Substitutions in a nanobody designed against ZapA

The starting design is a 122-residue nanobody modelled against one face of the cell division protein ZapA, from an FCB group bacterium. All structures and binding outcomes here are computational estimates, and none has been measured. Residues are numbered sequentially along each chain, not by an antibody scheme.

Target sequence: MSHSDDLHKTKVTIFGSEYVLSSEESEEYTSKISNFVDQKMNLIAAVENTGDTARIALMAAFDIANQIVRHRTRRREDRIRIDEALRRLEQHIDSAEK

Starting nanobody: QVQLVESGGGSVQPGGSLRLSCVVSGYISSNAYMGWFRQVPGKGLEWVSGIRKKSGYTYYADSVKGRFTISQDNAKNTVYLQMNSLKPEDTAMYYCAALPLNPSTNRFEKYWGKGTQVTVSS

Predicted complex (target, then binder):
Amino acid sequence: MSHSDDLHKTKVTIFGSEYVLSSEESEEYTSKISNFVDQKMNLIAAVENTGDTARIALMAAFDIANQIVRHRTRRREDRIRIDEALRRLEQHIDSAEK
Amino acid sequence: QVQLVESGGGSVQPGGSLRLSCVVSGYISSNAYMGWFRQVPGKGLEWVSGIRKKSGYTYYADSVKGRFTISQDNAKNTVYLQMNSLKPEDTAMYYCAALPLNPSTNRFEKYWGKGTQVTVSS
């Protein structure tokens, strides 16, 4: 028996259209991702001077990709700050009596 | 034709509450997204909240989460924005928008109301 049958099929609505998505993730998780994409497309559609769904989807993809890149940069910066804070804490503990 | 008419704006003190209404006349597909946007003169348009008409799923900007609630009454073709704990920075012209997808063309349409003013000051 193949455990590839662990794929979940989730019915979602994105930008007014319905889809069935297959994923190893839960239906709840897949719905959350779909709603996030739906909202990004609605925001772009509200402000852009185009009714072309394909262009709006492309713009949403670029916006999401940009957020991922910025998130990775910030996570690296946060890790550096956390490492420095831990280093200072270790120095303080080492210099104190038990 | 499709028209959106906002109402319920006004002046309140900080901490006060207002409920905005957006009445839709004409037909709007159940596939539509309904949204609230706001604008301070000389500034860009800011998204506030949205609701997916068919599912009732709601969206909120971080700046209003926990204070504002979007809802709908499909029998009255009306979308509401309950605004609690109002702050001076919530002062703006509030616009209702409808974004239905035309399934025949796979293109979206946009409808805007004229706006209703909300002023929060002591």

The nanobody lies along a target helix and the loops beside it. Its Tyr33 in CDR1 and Arg52, Tyr57 and Tyr59 in CDR2 meet the helix's polar stretch, made up of Asn35, Asp38, Gln39 and Asn42. Framework residues Phe37, Trp47 and Trp112 cover the target's Leu43 and Ala46. CDR3 reaches the end of the helix and the following loop, placing Phe108 among the target's Phe15, Ala45, Thr50, Gly51 and Ile56. At the edge, the nanobody's Asn31 touches target Gly16, and its Lys54 forms a salt bridge with target Glu18.

Every substitution is in the nanobody. Each trial is made on, and compared with, the best design so far, called the reference.

Trial 1, Tyr33Phe + Arg107Trp, is expected to reduce affinity. In the reference, Tyr33 hydrogen-bonds to target Gln39 and packs against Gln39 and Asn42, while Arg107 in CDR3 rests on target Gly51. The pair removes a hydroxyl and replaces a flexible, charged side chain with a bulky ring. The variant has no reliable pose, and either change could be responsible.

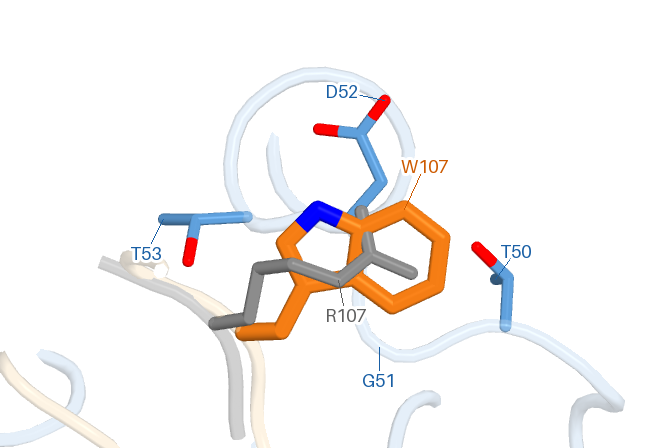
Arg107Trp beside target Thr50, Gly51, Asp52 and Thr53, with the old side chain gray, the new one orange and target residues blue. Throughout, dashed lines are the polar contacts of just the one model drawn; the description keeps to bonds found in a majority of the models.

In trial 2, Asn31Gln + Tyr59Asp is expected to reduce affinity greatly, and no dependable pose emerges. Asn31 only rests on target Gly16, whereas Tyr59 lies across Asn35 and Gln39 and hydrogen-bonds to Asp38. Aspartate gives up the ring and would bring a negative charge toward Asp38. That is a plausible cause, though the longer side chain at 31 may contribute.

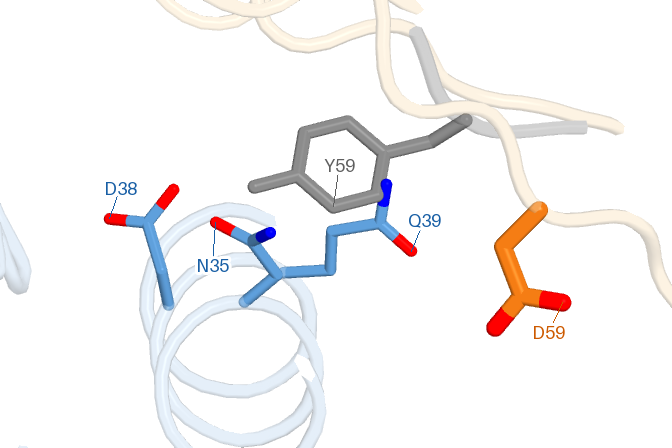
Tyr59Asp with target Asn35, Asp38 and Gln39.

Trial 3 makes Leu99Ala + Phe108Tyr in CDR3, which is expected to reduce affinity sharply. Leu99 covers target Ala45 and Ala46, and alanine would leave much of that nonpolar patch bare. Tyrosine adds a hydroxyl to the ring lodged between target Phe15 and the Gly51 loop. The variant cannot be placed with confidence, and this trial alone does not separate the two effects.

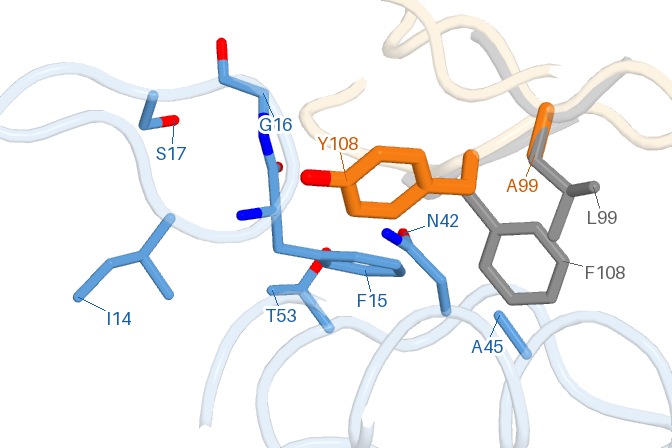
Leu99Ala + Phe108Tyr laid onto the earlier pose, near target Phe15, Asn42, Ala45 and Thr53.

Trial 4, Ser29Phe + Phe108Tyr, is expected to enhance affinity and becomes the reference. Position 29 in CDR1 has no steady contact as either residue. Tyr108 keeps the packing of phenylalanine and hydrogen-bonds to the backbone of target Ala45 and Thr50, although the main-chain bond to Gly51 drops out. The nanobody's Asn31 also gains a hydrogen bond to the backbone of target Gly16. A hydroxyl seems well suited to a pocket lined with exposed backbone, but an indirect effect of Phe29 cannot be excluded. Since Tyr108 is accommodated here, Leu99Ala becomes the likelier cause of the loss in trial 3.

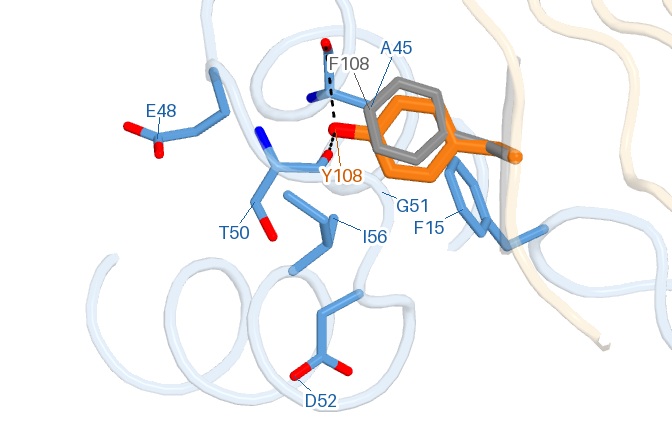
Phe108Tyr among target Phe15, Ala45, Thr50, Gly51 and Ile56.

Tyr33Ser, in trial 5, is expected to reduce affinity by a wide margin and leaves the pose uncertain. Serine retains a hydroxyl, but is probably too short to carry it to target Gln39 or to cover Asn42 as the tyrosine ring does.

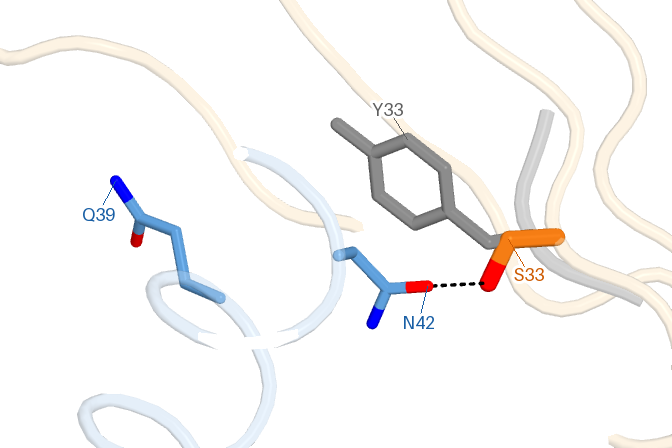
Tyr33Ser with target Gln39 and Asn42.

With Tyr59Asn + Tyr108Arg, trial 6 is expected to reduce affinity severely. Asparagine lacks the reach and flat surface that Tyr59 offers to target Asn35, Asp38 and Gln39. Arginine would put a charge where Tyr108 packs against target Phe15 and Ile56. No trustworthy pose is found, and the loss cannot be divided between the two rings.

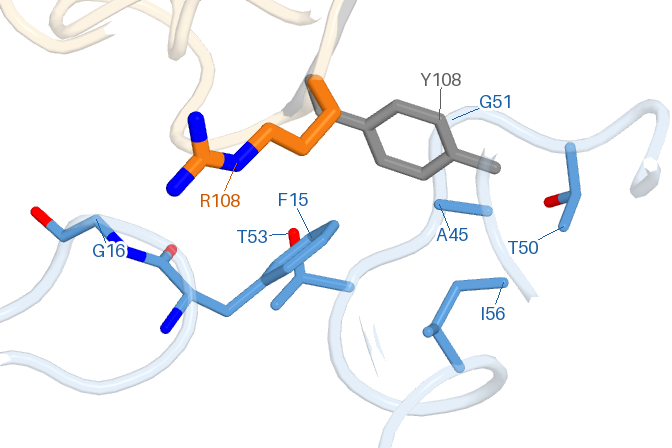
Tyr108Arg laid onto the earlier pose, among target Phe15, Ala45, Gly51 and Ile56.

Trial 7 tests Tyr59Arg alone, and it is expected to reduce affinity greatly. Arginine could in principle pair with target Asp38, the hydrogen-bond partner of Tyr59, yet the model settles on no clear pose. A complementary charge apparently cannot replace a ring lying across Asn35 and Gln39.

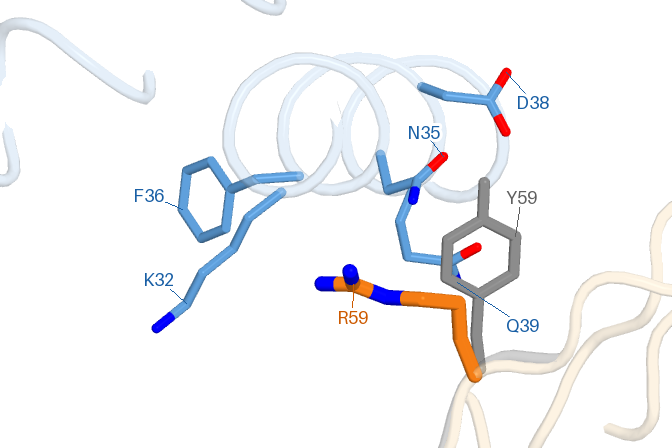
Tyr59Arg laid onto the earlier pose, near target Lys32, Asn35, Asp38 and Gln39.

In trial 8, Tyr33Phe alone is expected to reduce affinity. The ring still packs on target Asn42, but both the hydrogen bond and the packing with Gln39 disappear. Only the hydroxyl has been removed, which suggests that it ties this residue to Gln39. The loss is smaller than with serine, so the ring appears to contribute as well.

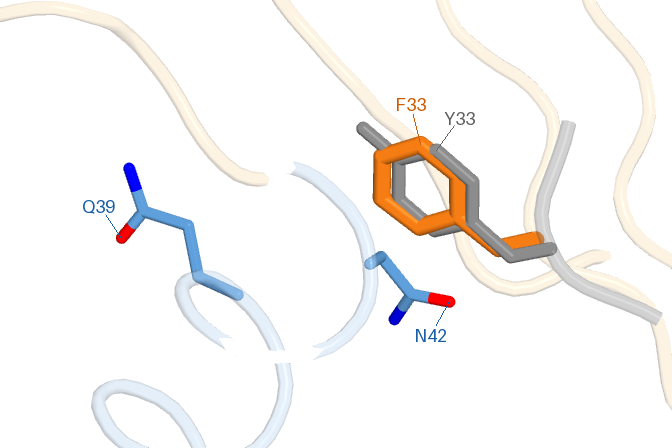
Tyr33Phe with target Gln39 and Asn42.

Trial 9, Tyr33Asp + Tyr108Phe, is expected to reduce affinity steeply and yields no reliable pose. Aspartate removes the ring that meets target Gln39 and Asn42, while phenylalanine removes the hydroxyl that probably bonds to the backbone of Ala45 and Thr50. The starting design held a pose with Phe108, so Asp33 is the stronger suspect.

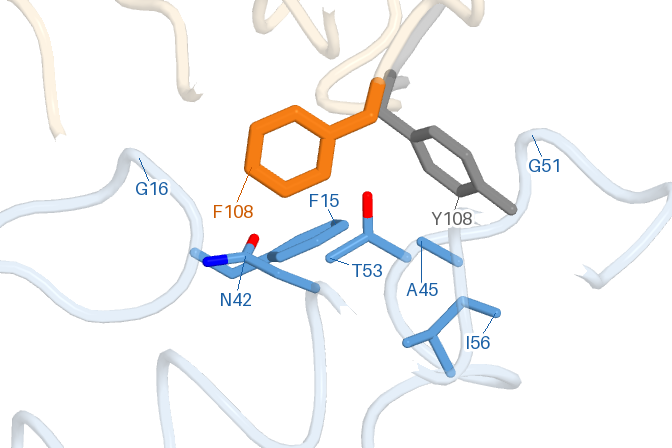
Tyr108Phe laid onto the earlier pose, among target Phe15, Ala45, Gly51 and Ile56.

Tyr33Asn + Tyr59Gln, in trial 10, is expected to reduce affinity greatly, again without a dependable pose. Both amides can form hydrogen bonds, but neither offers the broad face that the tyrosines present to target Gln39 and its neighbours. Polarity alone seems insufficient on this helix.

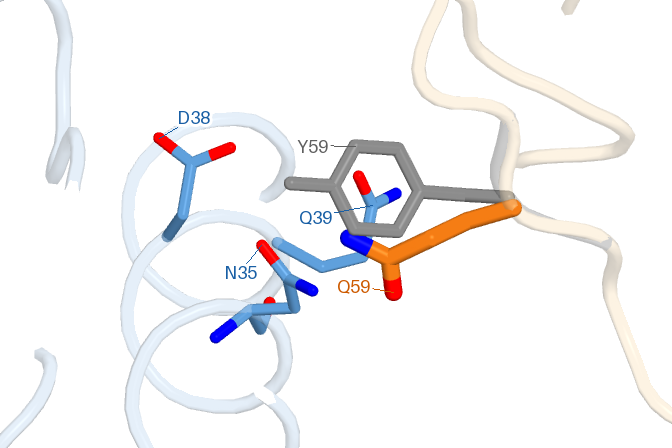
Tyr59Gln laid onto the earlier pose, with target Asn35, Asp38 and Gln39.

Trial 11 introduces Tyr59His, which is expected to reduce affinity sharply and leaves the placement unresolved. Histidine is aromatic and can donate a hydrogen bond, but it is shorter than tyrosine. It may be unable to cover target Asn35 and Gln39 while also reaching Asp38.

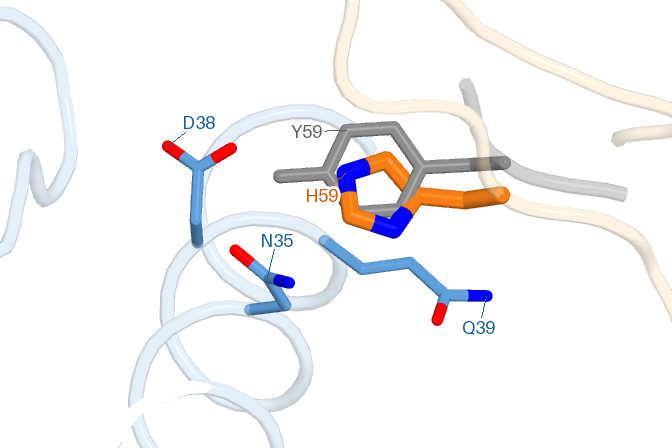
Tyr59His with target Asn35, Asp38 and Gln39.

In trial 12, Tyr33Ile + Leu101Pro is expected to reduce affinity, and the nanobody adopts a different pose. Ile33 leaves target Gln39 and Asn42 and packs on Glu90 and Ile93, near the C-terminus. Leu101 in CDR3 had touched target Gly16, whereas Pro101 has no steady partner. Losing the tyrosine or constraining the loop with proline could each disfavor the original site.

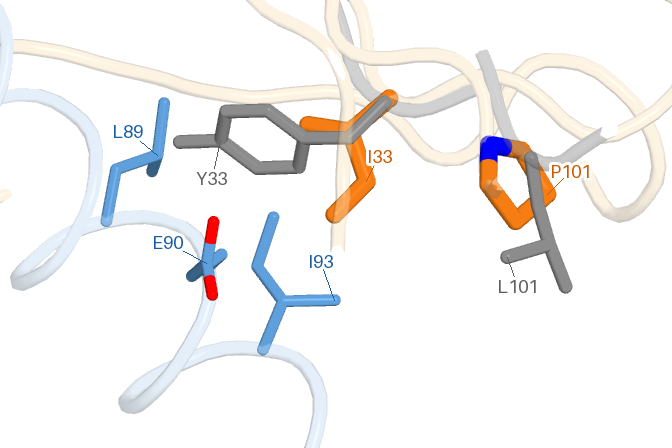
Tyr33Ile + Leu101Pro with the earlier binder laid onto the new pose, near target Leu89, Glu90 and Ile93.

Trial 13, Lys54Ser in CDR2, is expected to enhance affinity and is carried forward as the reference. The starting salt bridge from Lys54 to target Glu18 is already absent from the trial 4 design, and serine makes no steady contact either. Elsewhere, the nanobody's Asn31 loses its hydrogen bond to target Gly16. The contacts do not explain the gain.

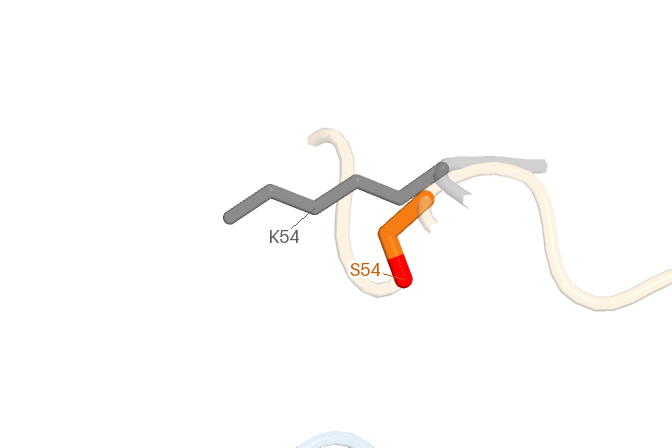
Lys54Ser, with no target residue close enough to be drawn.

Asn31Leu, in trial 14, is expected to reduce affinity greatly and gives no convincing pose. Asn31 merely rests on target Gly16 in the reference, which hardly accounts for so large a loss. A small polar side chain may suit this exposed backbone or help shape CDR1. Either idea would also mean that Asn31Gln could have contributed in trial 2.

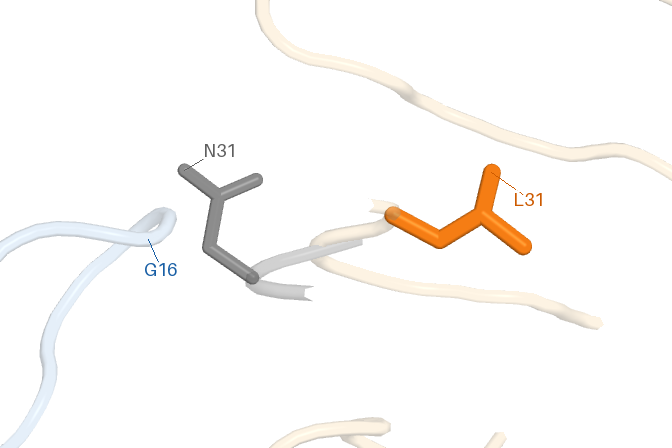
Asn31Leu laid onto the earlier pose, beside target Gly16.

Trial 15 combines Leu101Phe + Lys110Phe and is expected to reduce affinity severely. Lys110 in CDR3 packs on target Ala46 and hydrogen-bonds to the backbone of Ala45, Ala46 and Glu48. Its positive charge suits the carbonyls exposed at the end of a helix, and phenylalanine cannot bond to them. The larger ring at 101 may also crowd target Gly16. With no reliable pose, neither explanation is isolated.

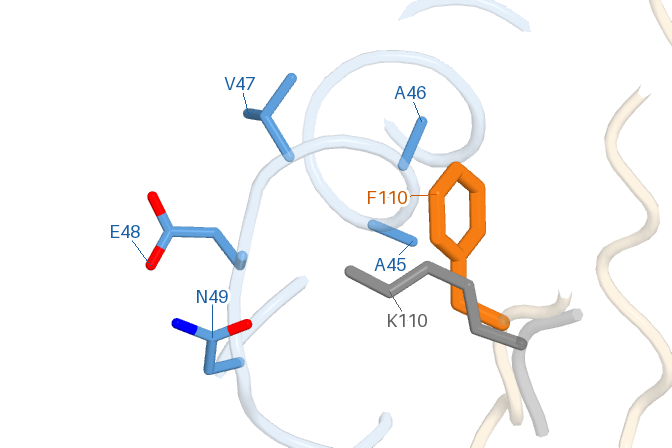
Lys110Phe laid onto the earlier pose, beside target Ala45, Ala46, Val47, Glu48 and Asn49.

In trial 16, Leu99Ile + Leu101Val is expected to enhance affinity, making this the reference. Leu99, which by now packs on target Asn42 and Ala45, gives way to an isoleucine touching Phe15, Ala45 and Ala46. Position 101 moves from target Gly16 to Phe15. The nanobody's Arg107 gains a hydrogen bond to the backbone of target Thr50, while Tyr108 gains one to the backbone of Glu48 and trades packing on Thr50 for Asp52. The two beta-branched side chains plausibly fit the nonpolar patch better and settle CDR3, though the credit belongs to the pair.

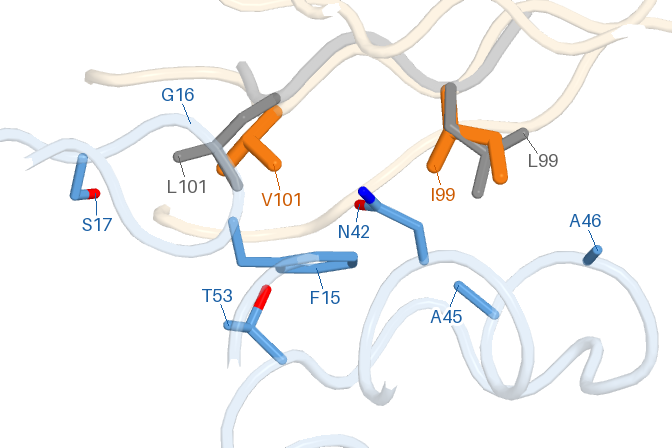
Leu99Ile + Leu101Val near target Phe15, Gly16, Asn42, Ala45 and Ala46.

Trial 17, Tyr57Phe, is expected to leave affinity about the same, and the reference keeps its tyrosine. Tyr57 in CDR2 both packs on and hydrogen-bonds to target Asn35, while phenylalanine retains only the packing. Unlike the hydroxyl at 33, this one appears dispensable.

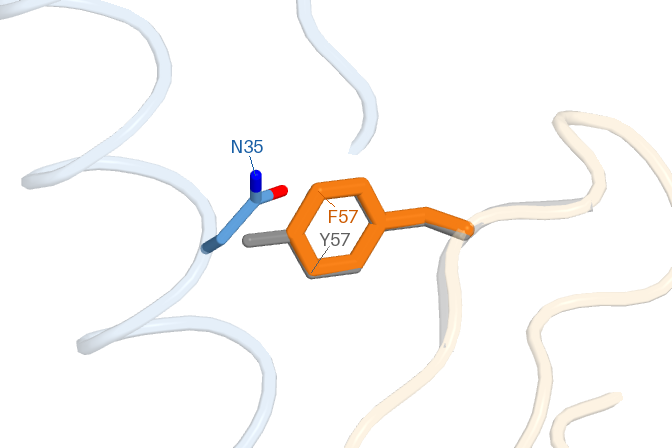
Tyr57Phe beside target Asn35.

The best design is that of trial 16, carrying Ser29Phe + Lys54Ser + Leu99Ile + Leu101Val + Phe108Tyr. It is expected to bind far better than the start, although its modelled interface is only moderately confident.

Final nanobody: QVQLVESGGGSVQPGGSLRLSCVVSGYIFSNAYMGWFRQVPGKGLEWVSGIRKSSGYTYYADSVKGRFTISQDNAKNTVYLQMNSLKPEDTAMYYCAAIPVNPSTNRYEKYWGKGTQVTVSS

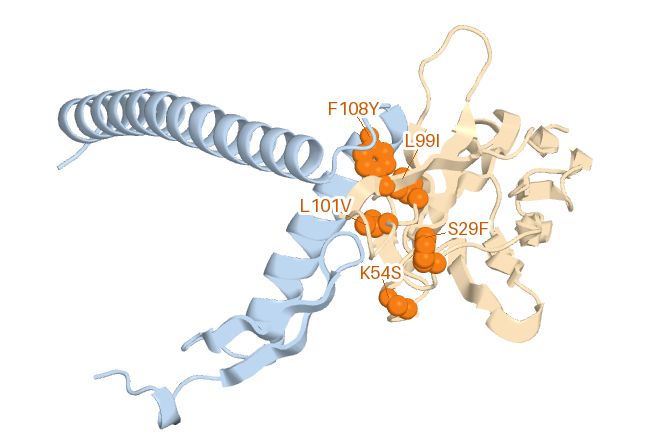
The whole final complex, with the target pale blue, the nanobody pale orange and side chains that differ from the start as orange spheres.

Along the target's polar helix, the predictions favor tyrosines at nanobody positions 33 and 59, which pack on Gln39 while hydrogen-bonding to Gln39 and Asp38 respectively. Every variant replacing either one is predicted to bind less well. Position 57 accepts phenylalanine or tyrosine. Arg52, paired with target Asp38, and the framework contacts from Phe37 and Trp47 persist but were never varied.

Around target Phe15, Ala45 and Ala46, the predictions favor branched nonpolar residues, Ile99 and Val101. Where the helix ends and the loop begins, they favor hydrogen-bond donors to the target's backbone, namely Tyr108, Lys110 and Arg107, although these positions were changed only in pairs. They also favor Asn31 over leucine and Ser54 over lysine, for less clear reasons. Beyond replacing Tyr33 or Tyr59, the changes to avoid, on the weaker evidence of paired substitutions, are alanine at 99, proline or phenylalanine at 101, tryptophan at 107, arginine at 108 and phenylalanine at 110.